The target is a DUF3601 domain-containing protein from Bacteroidota.

Target sequence: MVSVETCNGHLSDLRQGDRIKVIRGFKDFDGDEIKPDTVWTFVSYNYFPYDDGYTFTFDEGVIRLAGIDERNVLVLENAPQYFDLLT

Starting binder: MIVNLKEPARVILKAAKIIVKYFKKNGIDIPFNIEIQKVGDEYDVYIKSDKYEIKIDEKEIENLLEKLKKKGKPIFKRFAKLLLKLLFKLQ

Computed backbone of the complex, before any changes:
């Protein structure tokens, strides 16, 4: 079955001004709860290679997902299951 | 289209992982991150730390991509040395 992409497969594919809606909640690397129905506007991301980690910056806040964290990897590798792209 | 400007960014992130591996192997502890901002068909790539921010020219990204694909580890050592010079120059 061909999966349907709603966030272009990975958050690093977002463009400044893209709006996302969280469709499945998760806890980010800093322990912040990212709740379903959150709608944020993307700005940029930073990559920290020491922990294979991303900080995705939105106008409304940040989401940290680190590649060394098993639960974060699920979100990173399965972005269409956690986010819809609203634009 | 969604994928048409992603390759250089992904290569830069892969290069950053290689550089950190080199830094760890040589006892170099200079933390940095890569900021990517994509606006339309263009993107800005920055190497950042606590005290400095260096924008990477788009042509340099493309040139680095070609060298990494063709030459492997020797180009990585040259790139790591260049990056180290840039990081120290801004100190």
């Amino acid at each position: 079955m061909v999966s349907v992409e709603t966030c272009n497969g990975h958050l690093s594919d977002l463009r400044q001004g893209d709006r996302i809606k969280v469709i499945r909640g998760f806890k980010d690397f800093d322990g912040d709860e990212i709740k379903p129905d959150t709608v944020w506007t993307f700005v940029s991301y930073n990559y920290f290679p020491y922990d294979d980690g991303y900080t995705f910056t939105f106008d409304e806040g940040v989401i940290r997902l680190a590649g060394i964290d098993e639960r974060n990897v699920l979100v990173l590798e399965n972005a269409p299951q956690y986010f819809d792209l609203l634009t | 289209m969604i994928v048409n400007l992603k390759e250089p960014a992904r290569v830069i992130l892969k290069a950053a992982k290689i550089i950190v591996k080199y830094f760890k192997k040589n006892g170099i502890d200079i933390p940095f991150n890569i900021e990517i901002q994509k606006v339309g068909d263009e993107y800005d790539v920055y190497i950042k730390s606590d005290k400095y921010e260096i924008k990477i020219d788009e042509k340099e990204i493309e040139n680095l991509l070609e060298k990494l694909k063709k030459k492997g580890k020797p180009i990585f050592k040259r790139f790591a040395k260049l990056l180290l010079k840039l990081l120290f120059k801004l100190q």

Every structure here, and every verdict on whether a change helps, harms or preserves binding, is computed rather than measured.

What happens when the starting binder takes A16L and K48G?

The pair is predicted to be strongly deleterious. The binder's A16, in its first helix, rests against target P49, while K48, in its second strand, only grazes target N46. The variant cannot be placed reliably on the target. Leucine may be too bulky beside the proline, or glycine may loosen the strand; this step cannot separate the two.

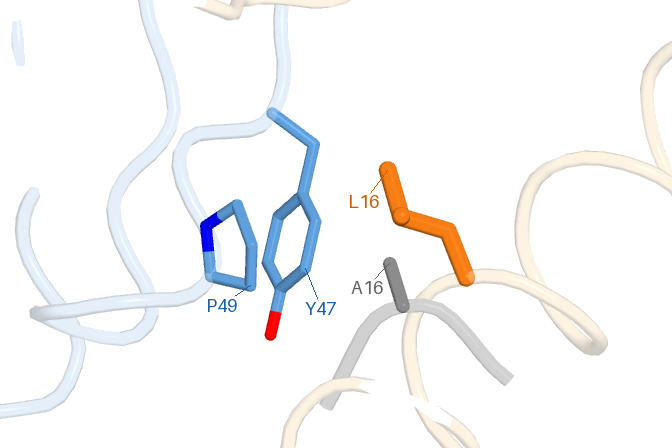
A16L near target Y47 and P49, overlaid on the earlier pose, with the old side chain gray, the new one orange and target residues blue. Only one of the repeated predictions is pictured each time, with dashes for its possible hydrogen bonds; the description keeps to bonds found in a majority of the models.

How does the starting binder respond to K6R and L65Q?

It comes out ahead in the prediction, and this variant becomes the current lead. Binder position 6 lies in a loop and position 65 in the second helix. Neither makes a lasting contact with the target before or after, so the contacts do not explain the gain.

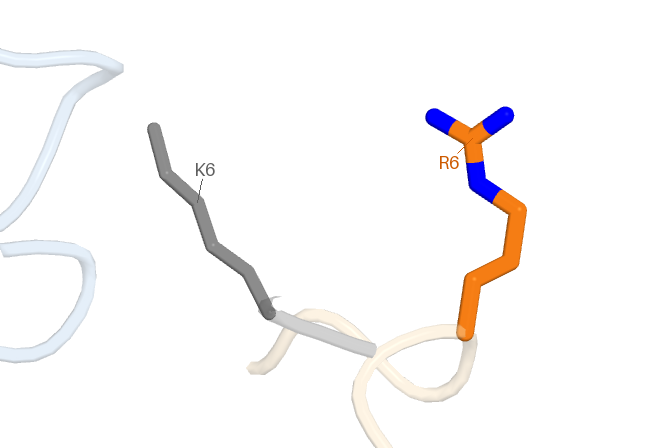
K6R, with the old binder overlaid on the new pose and no target residue near enough to draw.

What do F32Y and Q37K do together?

They are expected to reduce affinity sharply and are dropped. In the current lead, loop residue F32 lies against target P49, and Q37, in the first strand, against target S44. The variant yields no trustworthy complex. Either the added hydroxyl at a nonpolar contact or the new charge on the strand could be responsible.

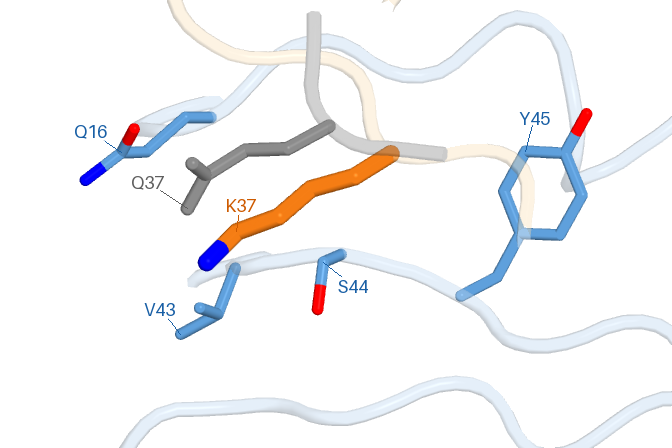
Q37K overlaid on the earlier pose, near target Q16, V43, S44 and Y45.

What about F23L with V39N?

This variant falls far behind in the prediction. Binder position 23, in the first helix, only brushes target Y50 with either side chain. On the first strand, V39 sits against target Q16, which the more polar asparagine hardly reaches, and packing against target N46 passes from binder E35 to N33. These modest shifts do not clearly account for so large a loss.

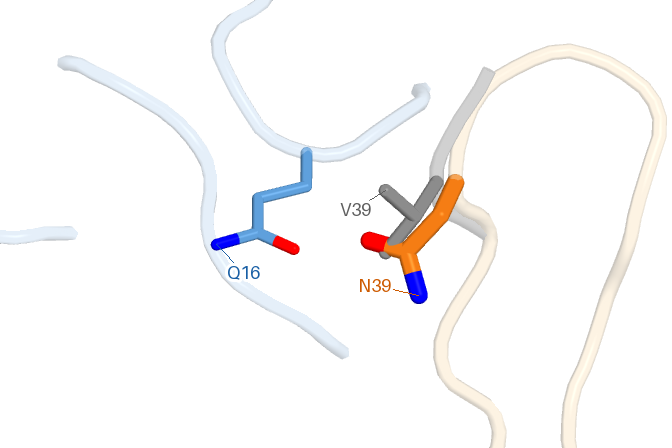
V39N beside target Q16.

How does L5E fare?

It is predicted to be beneficial and joins the current lead. This binder loop position has no persistent target contact as leucine or glutamate. Elsewhere, binder F32 gains contact with target Y50, and binder Q37 meets target Q16 and hydrogen-bonds to the backbone of target V43. The benefit may therefore be indirect, through how the binder settles.

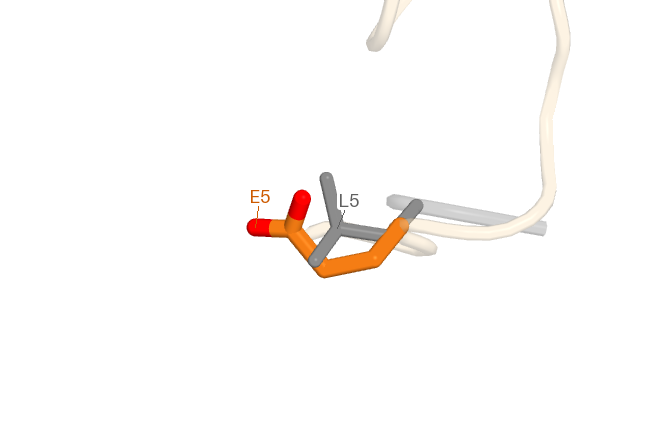
L5E, with no target residue close enough to show.

What is the effect of L13F?

A large drop in affinity is expected, so the current lead keeps leucine. From the first helix, either side chain touches target Y45, Y47 and Y54. With phenylalanine, however, binder R10 loses its salt bridge to target D13, binder E7 brings a like charge near that aspartate, and binder Q37 lets go of target Q16 and V43. In this setting, the larger ring seems to fit at the expense of other contacts.

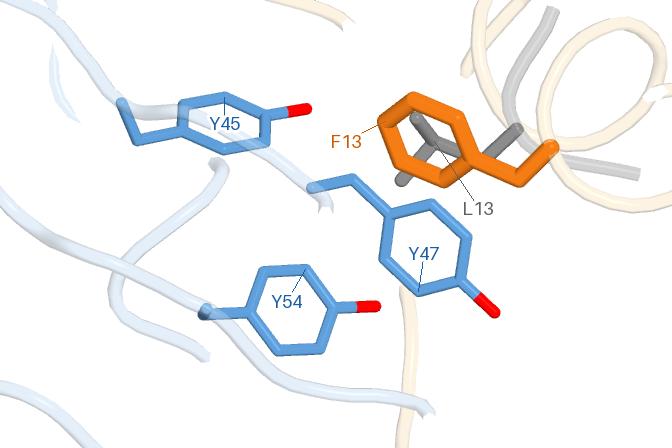
L13F among target Y45, Y47 and Y54.

Where does N33K leave the design?

It comes out behind in the prediction and is not kept. The binder's N33, on the first strand, hydrogen-bonds to target N46 and leans on target F48. Lysine keeps the contact with the ring but loses the hydrogen bond, and binder F32 parts from target Y50. An amide probably makes a better partner for the target's asparagine than a long, charged side chain does.

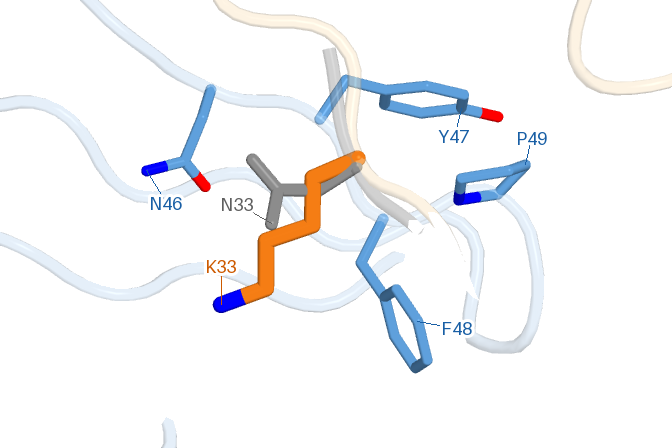
N33K near target N46, Y47, F48 and P49.

And if L13A is combined with N33Q?

The combination is predicted to be highly deleterious. Binder Q33 preserves both the hydrogen bond to target N46 and the contact with F48. Binder A13 still touches target Y47 but no longer reaches Y45 or Y54. Binder E7 also approaches target D13, and binder F32 leaves target Y50, although binder E35 gains a hydrogen bond to target N46. Underfilling the tyrosine patch is a plausible cause, but neither change is tested alone.

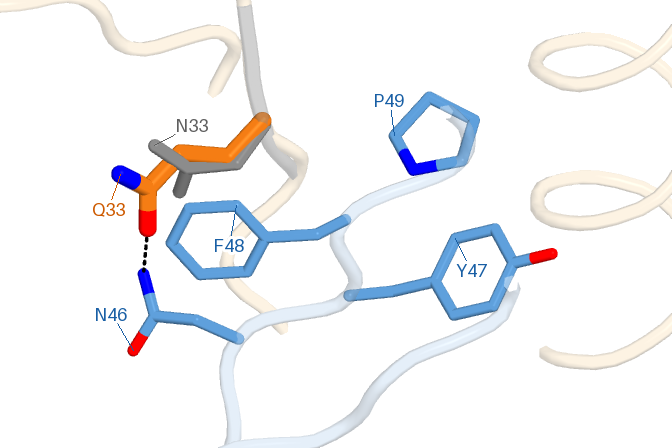
N33Q near target N46, Y47, F48 and P49.

What comes of pairing F23L with D29Y?

The step is predicted to be neutral, and the current lead stands. Binder position 23 again only skims target Y50. In the nearby binder loop, D29 has no stable contact, whereas tyrosine lies against that same target ring. An added aromatic contact thus brings no evident net gain.

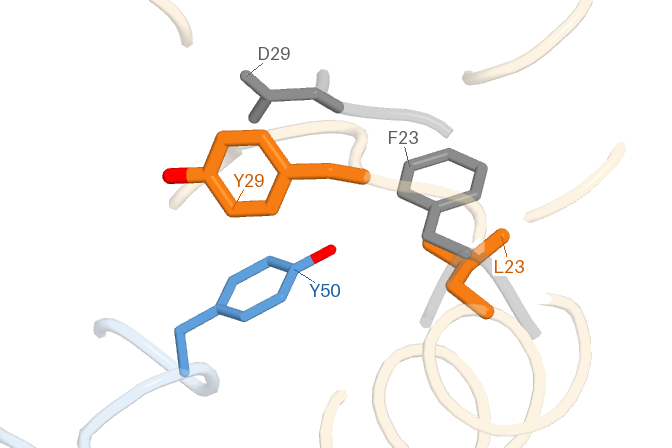
F23L and D29Y around target Y50.

How does V39E compare with the current lead?

It comes out about level in the prediction and is not adopted at this step. Glutamate makes only glancing contact with target Q16, where valine sits closely, and binder Q37 loses its hydrogen bond to the backbone of target V43. Neither contact appears essential.

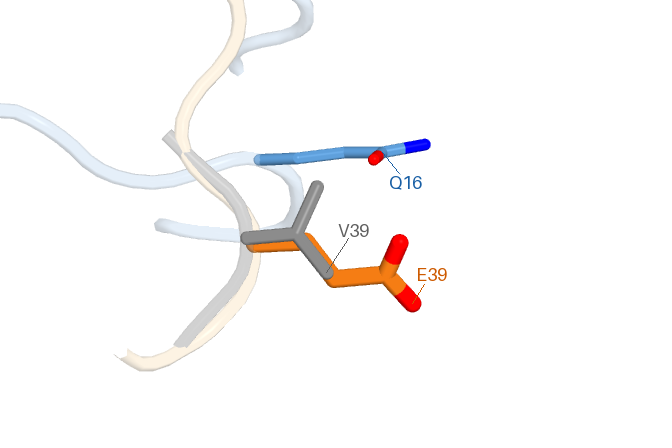
V39E beside target Q16.

What follows from F32N?

Affinity is expected to fall steeply, so phenylalanine stays. The binder's F32 covers target P49 and Y50, and with asparagine there the model finds no convincing binding arrangement. A small polar amide is probably a poor substitute for a hydrophobic ring against proline and tyrosine.

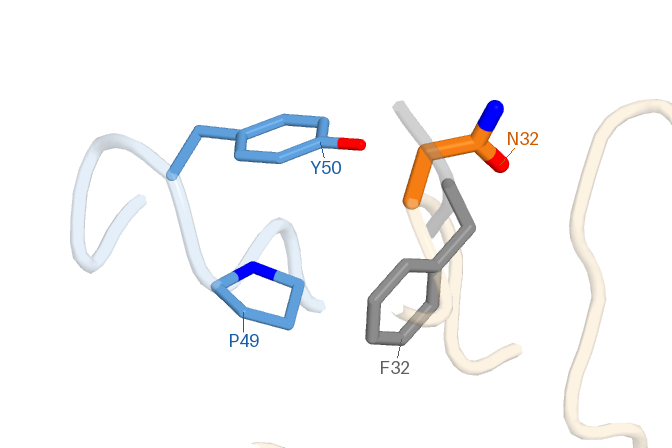
F32N by target P49 and Y50.

What if M1W, R10Y and I34T are made at once?

The trio lands far behind in the prediction. In the current lead, M1 has no regular target contact, R10 forms a salt bridge with target D13, and I34 pairs its backbone with that of target Y47. The variant has no dependable placement to inspect. Threonine could in principle keep a backbone bond, but might support the strand less well; no single change can be blamed.

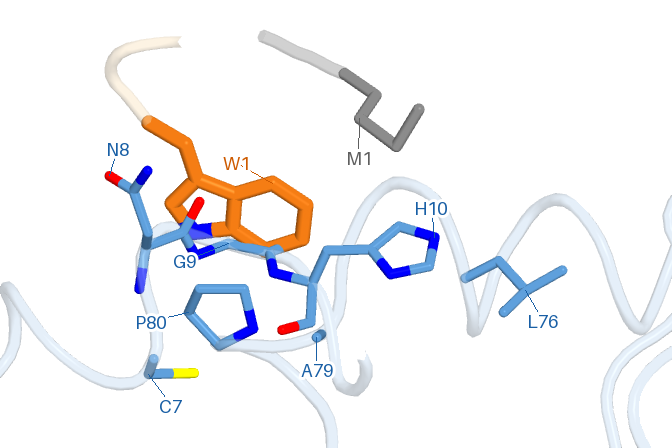
M1W overlaid on the earlier pose, near target residues including N8, H10, L76 and P80.

What does E35N do?

Its predicted effect is neutral, and glutamate is retained. On the binder's first strand, E35 hydrogen-bonds to target S44 and rests against N46. Asparagine keeps these interactions and adds hydrogen bonds to target N46 and the backbone of Y45. Such bonds replace ones that polar groups would make with water, which may be why they add little.

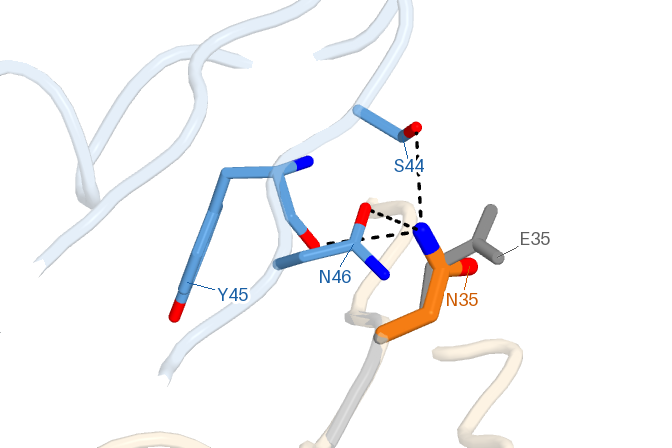
E35N alongside target S44, Y45 and N46.

How do R10Y, L13F and V39E behave together?

They are expected to enhance affinity, and all three enter the current lead. Binder Y10 gives up the salt bridge to target D13 and finds no steady partner. Binder F13 lies against target Y45 and Y47 but not Y54, and binder E39 against target Q16. Meanwhile I2, in the binder's N-terminal loop, gains contact with target H10 and S12, including a backbone hydrogen bond to S12.

That engagement may outweigh the other losses: binder K17's salt bridge to target D52, and the contacts of binder F32 and Q37 with target Y50 and Q16, respectively. Since L13F alone is predicted to be very harmful and V39E alone neutral, the benefit appears to depend on the combination.

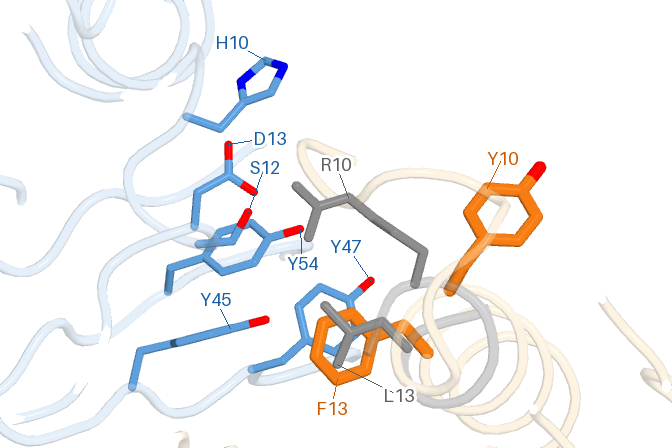
L13F and R10Y with target H10, S12, D13, Y45, Y47 and Y54.

What is the result of K17V, I36F and E39S?

The set is predicted to be severely deleterious and is discarded. In the current lead, helix residue K17 lies along target Y47, strand residue I36 both touches target Y45 and pairs with its backbone, and E39 meets target Q16. No reliable complex emerges for the variant. Phenylalanine might crowd the paired strands, or valine might weaken the helix, but the causes remain entangled.

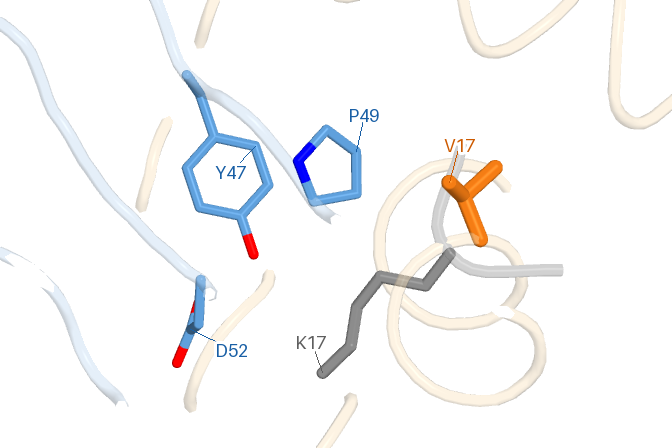
K17V near target Y47, P49 and D52.

How is Q37M received?

Affinity is expected to stay about the same, and the current lead is unchanged. The binder's Q37 now scarcely reaches target S44, while methionine settles against it. A small polar serine presumably offers little hydrophobic surface to reward the closer contact.

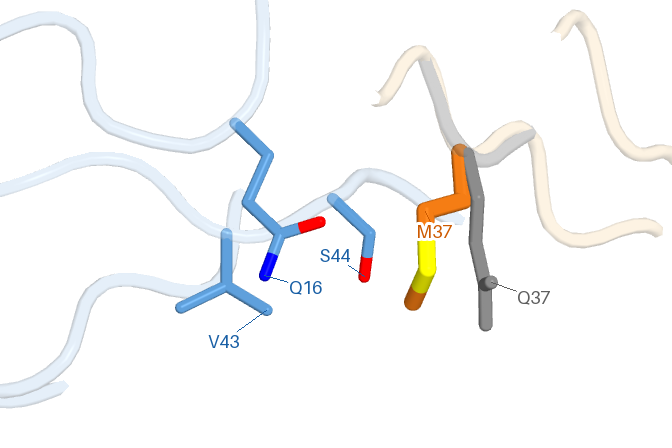
Q37M near target Q16, V43 and S44.

What happens with I2K and F13K?

The variant comes out behind in the prediction. The binder's I2 nestles among target H10, S12, Y54 and L76, with backbone hydrogen bonds to S12 and Y54; lysine loses all of this and merely brushes target N8. Binder K13 keeps contact with target Y47 and hydrogen-bonds to Y45, while binder E35 and E39 lose their packing against target S44 and Q16. Charged side chains seem ill suited to one or both of these partly hydrophobic sites.

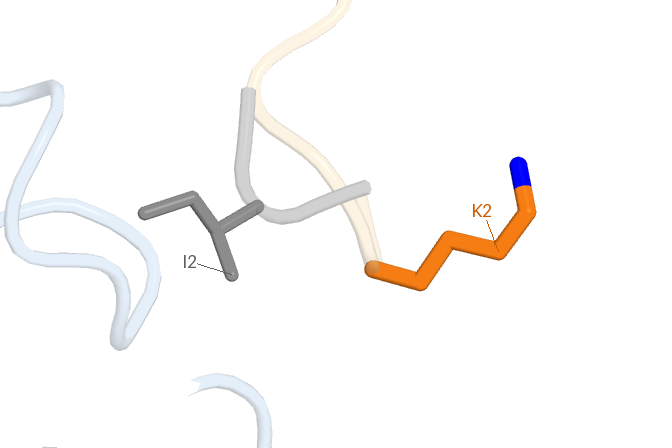
I2K, with the old binder overlaid on the new pose and no target residue within drawing range.

And I2K with F13H?

This pair is also predicted to be deleterious and is set aside. Binder H13 touches target Y45, Y47 and Y54 and hydrogen-bonds to Y45. Binder K17 regains its salt bridge to target D52, and binder F32 its contact with target Y50. Yet binder K2 only skirts target N8 and H10. The lost N-terminal anchor, shared with the previous step, is the likelier cause, though I2K is never tested alone.

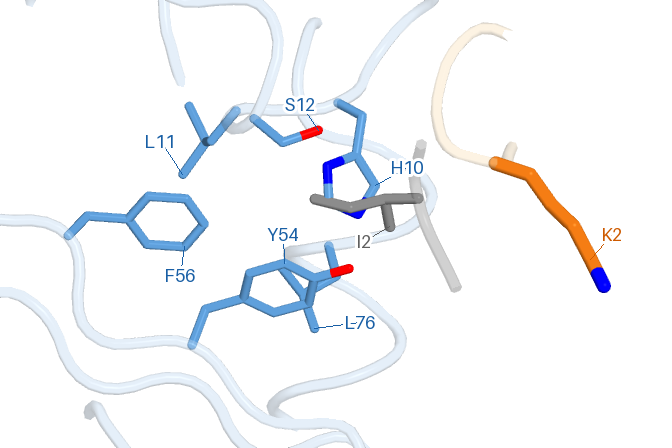
I2K with target H10, L11, S12, Y54, F56 and L76.

What do I2A, K17Q and E39Q add up to?

They are predicted to be neutral overall and are not carried forward. Binder A2 keeps the backbone hydrogen bonds to target S12 and Y54 and still touches Y54 and L76. Binder V3 and F13 gain contact with target Y54, perhaps compensating for the smaller side chain. Binder Q17 hydrogen-bonds to target Y47, and binder Q39 stays against target Q16. Keeping the N-terminal backbone seated may matter more than bulk at position 2.

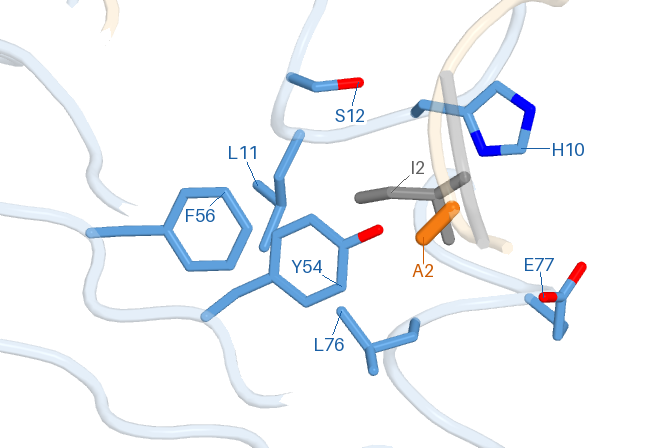
I2A with target residues including H10, S12, Y54 and L76.

Which design is best overall?

The one carrying L5E, K6R, R10Y, L13F, V39E and L65Q finishes far ahead of the start in the prediction, with a confidently modelled interface.

Final binder: MIVNEREPAYVIFKAAKIIVKYFKKNGIDIPFNIEIQKEGDEYDVYIKSDKYEIKIDEKEIENLQEKLKKKGKPIFKRFAKLLLKLLFKLQ

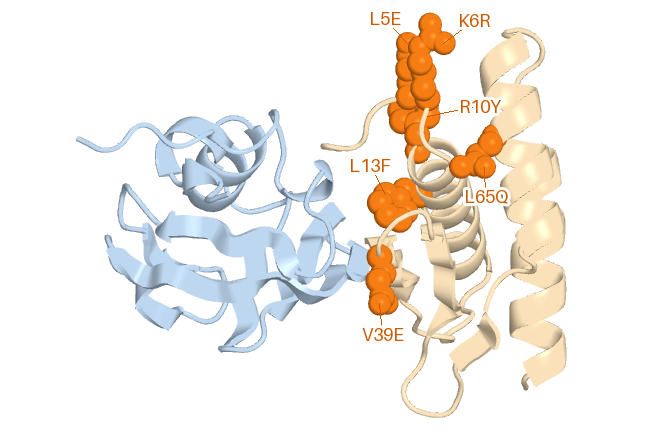
The whole final complex, with the target pale blue, the binder pale orange and side chains that differ from the start as orange spheres.

What does this target want from a binder?

The predictions favor a binder strand whose I34, I36 and K38 pair backbone to backbone with target Y47, Y45 and Q16, with an amide at binder position 33 to meet target N46. Around it they favor nonpolar cover: binder A16, V20 and especially F32 over target P49, and a large hydrophobic residue at position 13 against target Y45 and Y47. Phenylalanine there comes out ahead only alongside R10Y and V39E. At binder position 2, isoleucine or alanine keeps the backbone bonded to target S12 and Y54.

The predictions disfavor asparagine at binder position 32 and lysine at 33. Lysine at 2, alanine at 13 and extra bulk at 16 or 36 are also suspect, though seen only with other changes. Binder positions 35, 37 and 39 tolerate some substitutions, but added contacts at 35 and 37 bring no predicted gain, and the best design does without the salt bridges to target D13 and D52.